# Redesigning a minibinder for a Deinococcus NERD domain-containing protein

The target, a NERD domain-containing protein from Deinococcus: MTFFKRLFKPKPVEPELDDPDDTEQEDTPPQPRPIPKGVGDILGEMPDEWLIRENVTIERMSVDYIAVSPYGVFCIFEPAKRGKVTATPRGLYVNGDKIEPLPTDVTGVLKPLRKYLGVPLEPIMVFRDSEIMGSEVGALKIFSPERLKTYLTFKVEYLHSDTELREVLKRINVLLEEAKKWRY

The starting binder: HDRIEELRRLLKAGDYERFAELALEYLADYFKTRSGDGSEDVIEWAKKELERALENGSKRQMERFLRIIERQ

The two are predicted to dock like this:
């Protein structure tokens, strides 16, 4: 439902009102709090050479987003947990609880996916609305959405040819089509 | 910005070494006002990308960096 759509308009706030009726006047304009940006919003803002695939599954394991670009192929995970995130050499903790398994663990999704796609993969885990201490656990990068945007934005080295990228996308599309068959 | 005009001029002139120097200064200044939650690691990744572009002598990568800066 879009009840707050009207209230989110970027209209100037007029603190001086000529209406003498105080009961109809709000002291604070009803502006909704900015909705925290997530991975989907960040990836949607990227230039056209960034091609995004969502909810990719291989061997019953999932990647929330795969971002395919000339500058790299990024596997992005967006867990629902929020709060105090701590990335250490010994592991990833959210609110004091260790998070396992990680996508980069031997039993995780990165190993079979890399083998299947045939290119190096950059794994990134993104926590919304969280206080993040540290930035990586092994090869897994731990970002906020803003950190993700900056990291991807400043990628300038061309790592992949058009031919490689088309093949990677083709293989990702096969995984997506296989997942559709199983949803029945 | 005066820095963006100078970067554009250096790139047009093919002075890639001076371009990279100035671009690194701009990057450091840009992120200085936006650091707050551990952004230092992301800044370091971005510097490495620019240093790699200079190492490769790639005008294409430097043009891309300039376009990124211009959008900020």

Every structure and outcome below is predicted by computation, and none is measured.

## Helix 4 and the target's T153 to Y158

Round 1 makes Q61A + R64K in the binder's helix 4. Q61 lies against target V156, E157 and Y158. R64 forms a salt bridge with target E49, hydrogen-bonds to Y71 and the K155 backbone, and touches V156 and Y158.

The variant is predicted to bind more strongly than the starting binder, and it becomes the working design. A61 touches only V156, while K64 keeps the salt bridge and its contacts with Y71 and V156. Smaller side chains may fit this spot better, though the round cannot separate the two mutations.

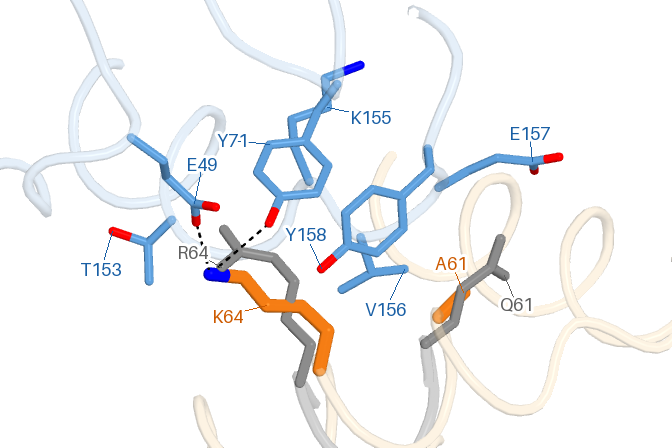
Q61A + R64K beside target E49, Y71 and V156 to Y158, with old side chains in gray, new ones in orange and target residues in blue. These views use one predicted model apiece and draw its polar contacts as dashes; only those that persist from model to model count as bonds in the text.

Round 2 tries I68E, replacing an isoleucine that rests on target T153 and F154. Predicted affinity rises, and the mutation is kept. E68 touches the same residues, probably because glutamate's methylene groups can pack while its charged tip stays in water. Elsewhere, binder S58 gains a hydrogen bond to target E157 and K64 loses its salt bridge, so the benefit may be indirect.

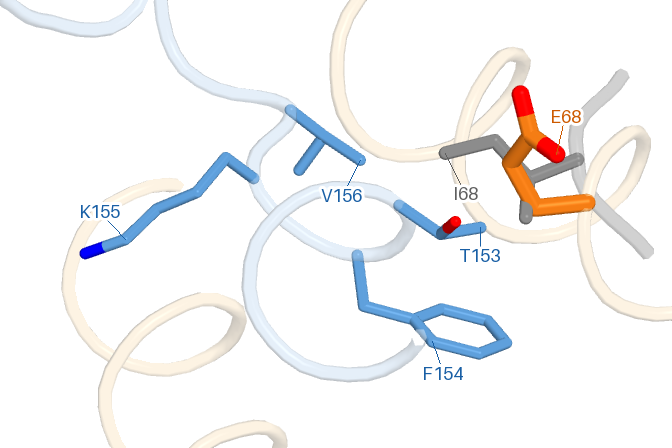
I68E beside target T153 and F154.

## Helix 3 and the loop before it

Round 3 makes E49Q. The binder's E49 forms a salt bridge with target K155, touches V156 and hydrogen-bonds to the backbone of V156 and E157. The resulting interface is plausibly far less stable, and the working design stands. Q49 retains the backbone bonds but loses the salt bridge. Since the two side chains are similar in shape, negative charge probably matters here.

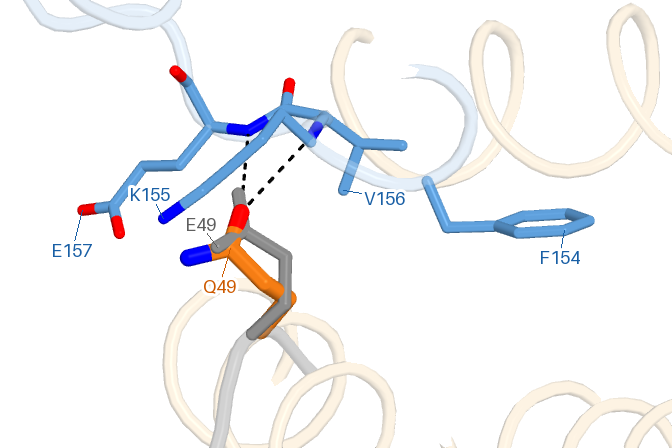
Binder E49Q beside target K155, V156 and E157.

Round 4 tests W45L, at a tryptophan spread across target S135, F143, R147 and Y151. The prediction is a large impairment, so W45 stays. Of those residues, leucine reaches only Y151. A branched aliphatic side chain apparently cannot cover this patch as a flat ring does.

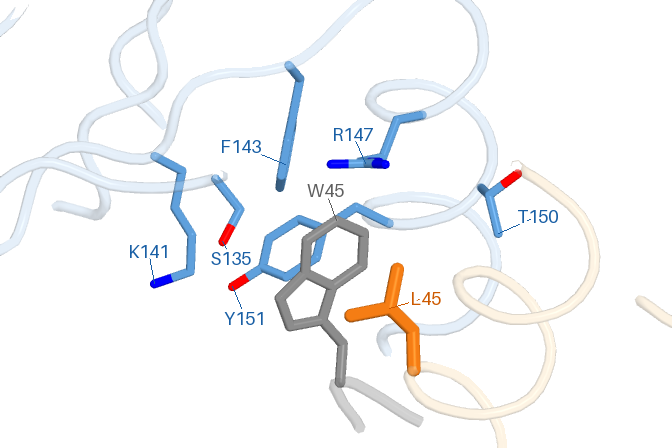
W45L among target S135, F143, R147 and Y151.

Round 5 makes D37E in the loop, where D37 hydrogen-bonds to target R147 through its backbone. The variant is expected to bind on par with the working design and is not adopted. E37 only grazes R147, which suggests that the exact contact here matters little.

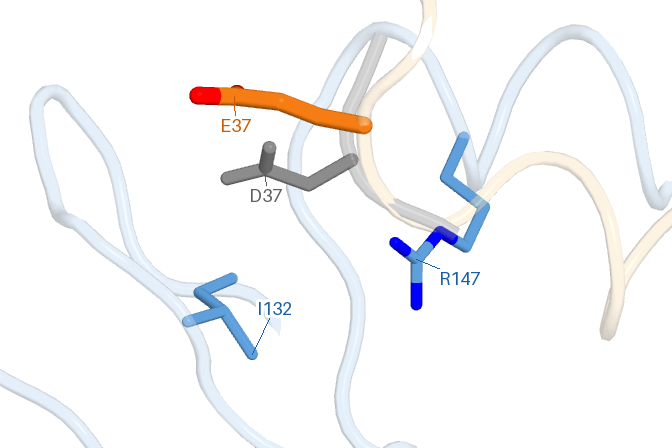
D37E near target I132 and R147.

## The binder's C-terminal end

Round 6 combines A61E + E68Q. A61 touches target V156 and E157, and E68 rests on T153 and F154. Predicted affinity falls sharply, and both mutations are dropped. The variant has no reliable bound arrangement from which to read contacts. A glutamate at 61 could crowd the site and repel target E157, but E68Q may also contribute.

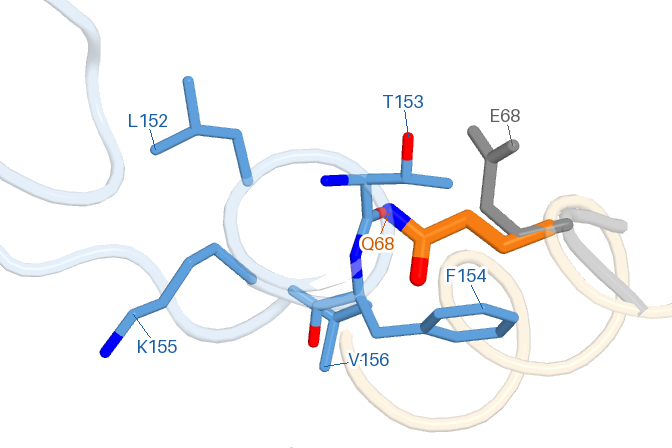
E68Q near target T153 and F154, with the variant overlaid on the working design's pose.

Round 7 shortens a side chain that leans on target F154, with I69V. The interface is plausibly less stable, so isoleucine remains. V69 hardly reaches the ring, and the missing methyl group probably leaves the packing looser.

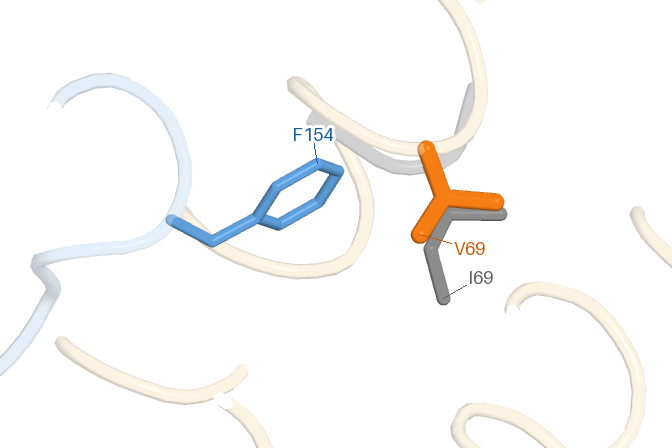
I69V beside target F154.

Round 8 makes Q72L at the binder's last residue, which also lies against target F154. This is a probable improvement, and it joins the working design. Leucine is a reasonable neighbor for an aromatic ring, but L72 makes only glancing contact in this model, so the contacts do not explain the gain.

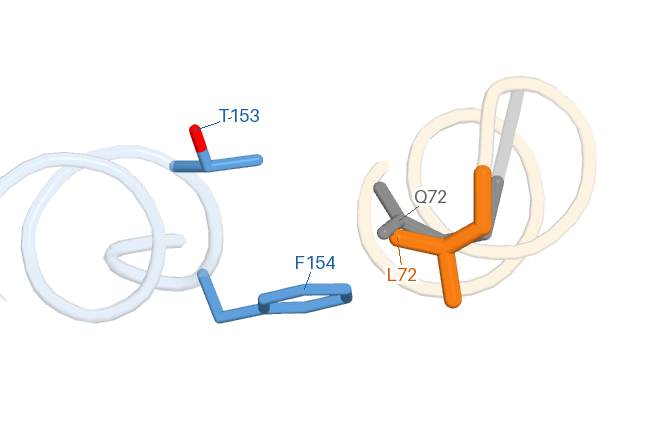
Q72L near target T153 and F154.

## Across helices 2, 3 and 4

Round 9 pairs D29I + K48V, in helices 2 and 3. Neither original residue has a consistent contact with the target. The variant is predicted to bind more weakly and is set aside. The new residues make no lasting contact either, but binder D37 and V42 lose their hold on target R147. Both replacements are beta-branched, a shape that helices disfavor, so they may disturb the binder itself.

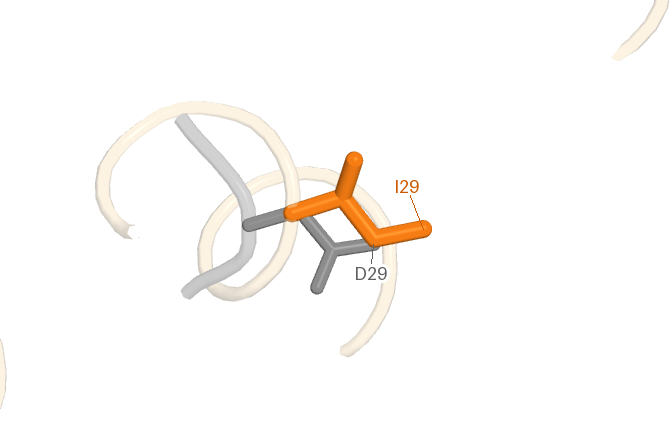
D29I, with no target residue close enough to be drawn.

Round 10 tries V42L, where valine touches target R147 and T150. Predicted affinity rises, and L42 is carried forward. It keeps those contacts and extends to Y151. The longer side chain likely fills the space against this target helix more completely, and leucine also suits a helical position better than valine.

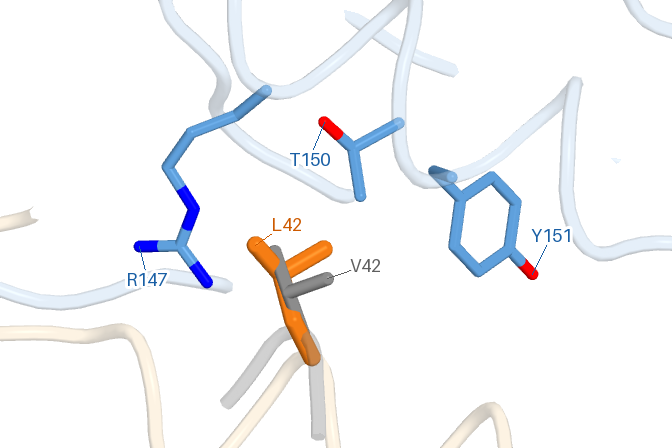
V42L against target R147, T150 and Y151.

Round 11 makes A61Q, returning to the starting residue where alanine now touches target V156. The interface is plausibly much less stable, and A61 is retained. Q61 adds contact with Y158, but binder N56 and S58 lose their hydrogen bonds to target E157. Glutamine's bulk may displace that arrangement. This single change suggests that alanine contributed to the gain in round 1.

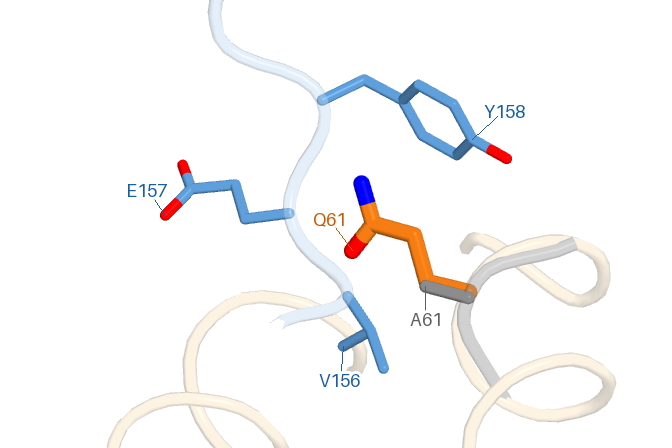
A61Q beside target V156, E157 and Y158.

Round 12 tests R60L, at an arginine lying against target Y158. It is a probable impairment and is not kept. L60 has no consistent target contact, and binder S58 loses its bond to E157. Arginine's length and flat, charged tip probably let it meet a tyrosine ring that leucine cannot reach.

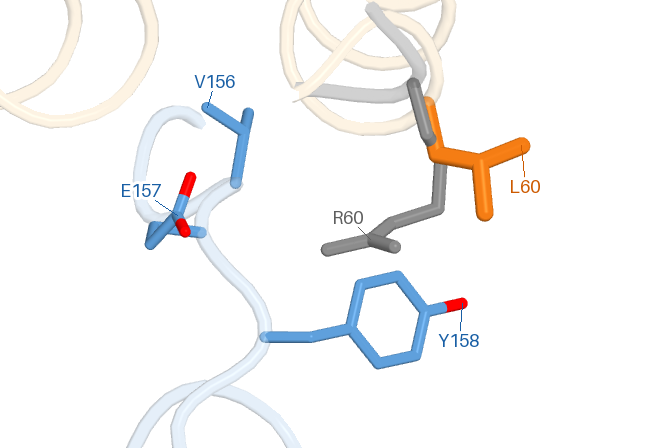
R60L near target V156, E157 and Y158.

Round 13 introduces S35F + A46I + E49D. In the working design, S35 and A46 have no lasting target contact, while binder E49 pairs with target K155 and bonds to the backbone of V156 and E157. The variant is expected to bind more strongly, and it becomes the working design.

F35 now rests on target E146, binder R34 gains a salt bridge to that same residue, and I46 reaches F154. D49 keeps the backbone bonds and the negative charge, although it lacks the salt bridge and sits near the like-charged E157. Added packing may explain the gain, but no single mutation can be credited.

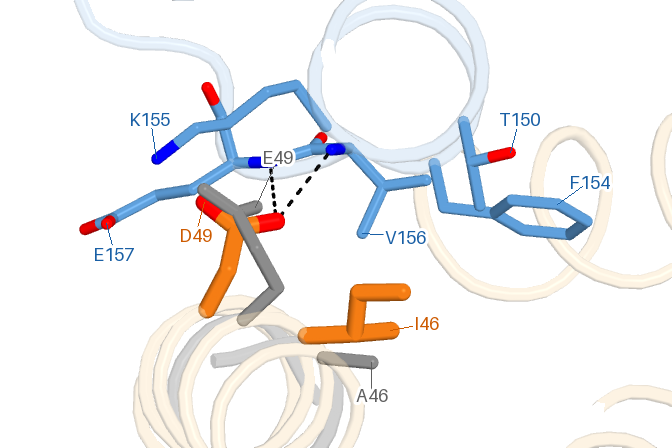
A46I + E49D near target F154, K155, V156 and E157.

Round 14 makes A53L, enlarging an alanine that touches target E157. Predicted affinity falls, so A53 stays. L53 still touches E157, and binder D49 gains a salt bridge with K155 while losing its bond to the V156 backbone. The extra bulk may nudge the target loop out of its preferred fit.

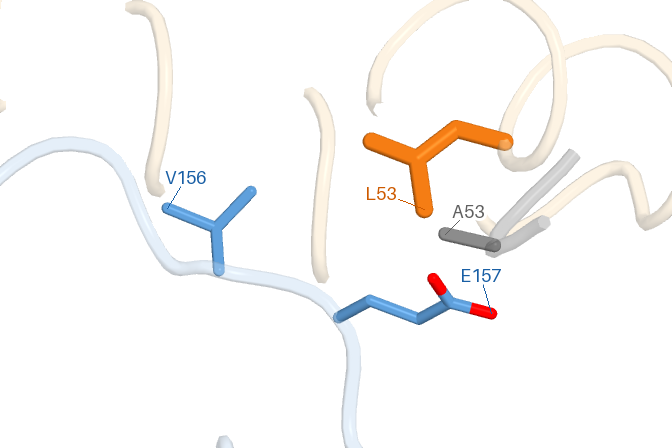
A53L beside target V156 and E157.

## Where helices 2 and 3 meet the target

Round 15 tries F35Y, at the ring resting on target E146. The interface is plausibly as stable as before, and F35 is kept. Y35 preserves the packing and adds a hydrogen bond to T150. That bond may merely repay the cost of taking the hydroxyl group out of water.

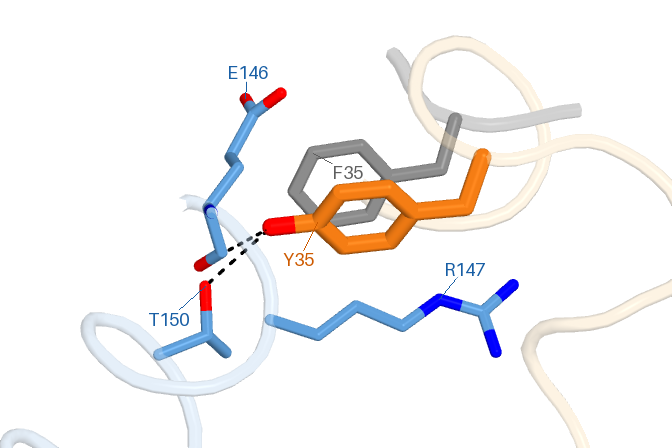
F35Y near target E146, R147 and T150.

Round 16 combines F31L + W45H. F31 touches target T150, and W45 covers S135, E136, K141, F143 and Y151. The pair is a probable wash, leaving the working design unchanged. L31 still touches T150, while H45 hydrogen-bonds to S135 and packs against the rest of the patch. Histidine seems to preserve the coverage that leucine lost in round 4, perhaps because it too is a flat ring.

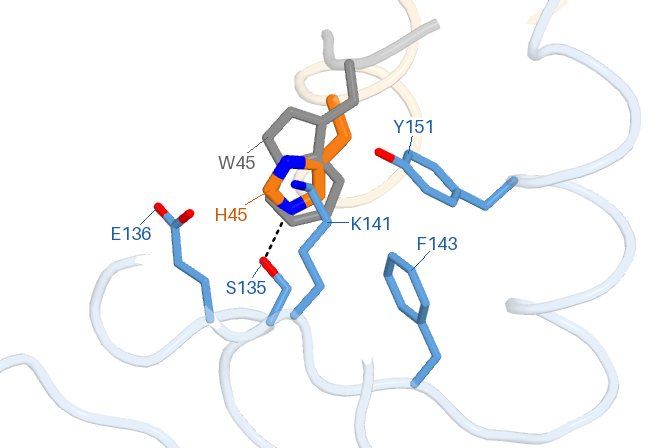
W45H among target S135, E136, K141, F143 and Y151.

Round 17 makes F31L + G38Y + I46L. F31 touches target T150, the G38 backbone hydrogen-bonds to R147, and I46 leans on F154. The variant is predicted to bind on par with the working design and is not adopted. L31 keeps its contact and L46 reaches both Y151 and F154, but Y38 only brushes R147, and binder R34 loses its salt bridge to E146. The gains and losses may cancel.

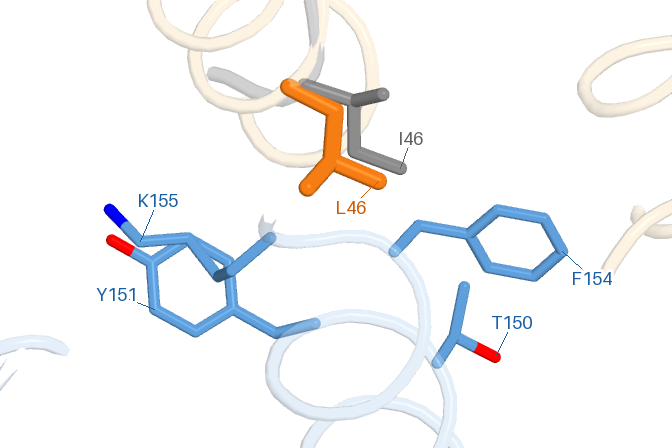
I46L near target Y151 and F154.

Round 18 tests L27K + D49E + R52Y. L27 rests on target F154, D49 touches K155 and bonds to the backbone of V156 and E157, and R52 forms a salt bridge with E157. Predicted affinity drops steeply, and all three mutations are discarded. No trustworthy bound model emerges. Glutamate at 49 served earlier designs, so the likelier causes are the charge placed beside F154 and the removal of R52, though neither is tested alone.

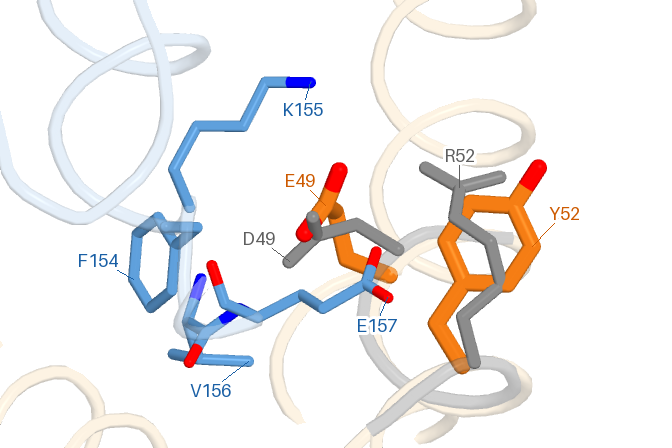
D49E + R52Y near target F154 to E157, with the variant overlaid on the working design's pose.

## What the predictions favor

The best design overall comes from round 13 and is predicted to bind far better than the starting binder, with a confidently modelled interface. It carries S35F + V42L + A46I + E49D + Q61A + R64K + I68E + Q72L.

Its sequence: HDRIEELRRLLKAGDYERFAELALEYLADYFKTRFGDGSEDLIEWIKKDLERALENGSKRAMEKFLREIERL

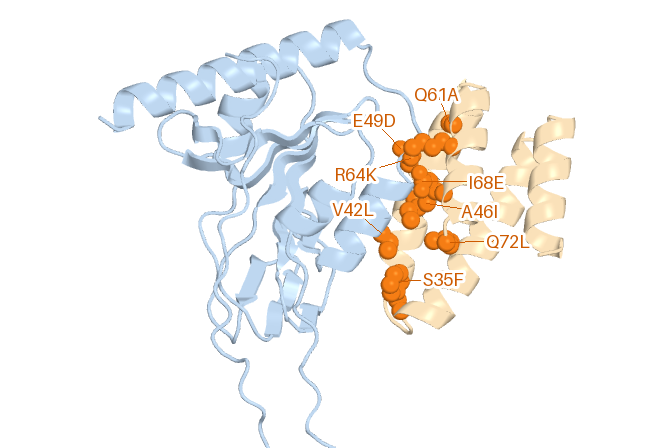
The whole final complex, with the target in pale blue, the binder in pale orange and side chains that differ from the start as orange spheres.

The predictions favor mostly nonpolar packing around target F154, supplied by binder L27, I46, F65 and L72, with isoleucine preferred to valine at 69. At the edge of this cluster, position 68 does better with glutamate than isoleucine. Against target T150 and Y151, position 42 prefers leucine to valine. Position 45 appears to need a flat ring over K141, F143 and Y151, and either phenylalanine or tyrosine at 35 can rest on E146.

Along the target's K155 to Y158 loop, the predictions favor an acidic residue at binder position 49 that bonds to the backbone, alanine at 53 and 61, and arginine at 60 against Y158. The best design also pairs R52 with target E157 and lays K64 against Y71 and V156, though neither is tested in isolation.

The changes to avoid, by these predictions, are neutralizing position 49, replacing the ring at 45 with leucine, adding bulk at 53 or 61, and swapping R60 for leucine. Placing beta-branched residues at both 29 and 48 is also disfavored, even though neither position steadily touches the target.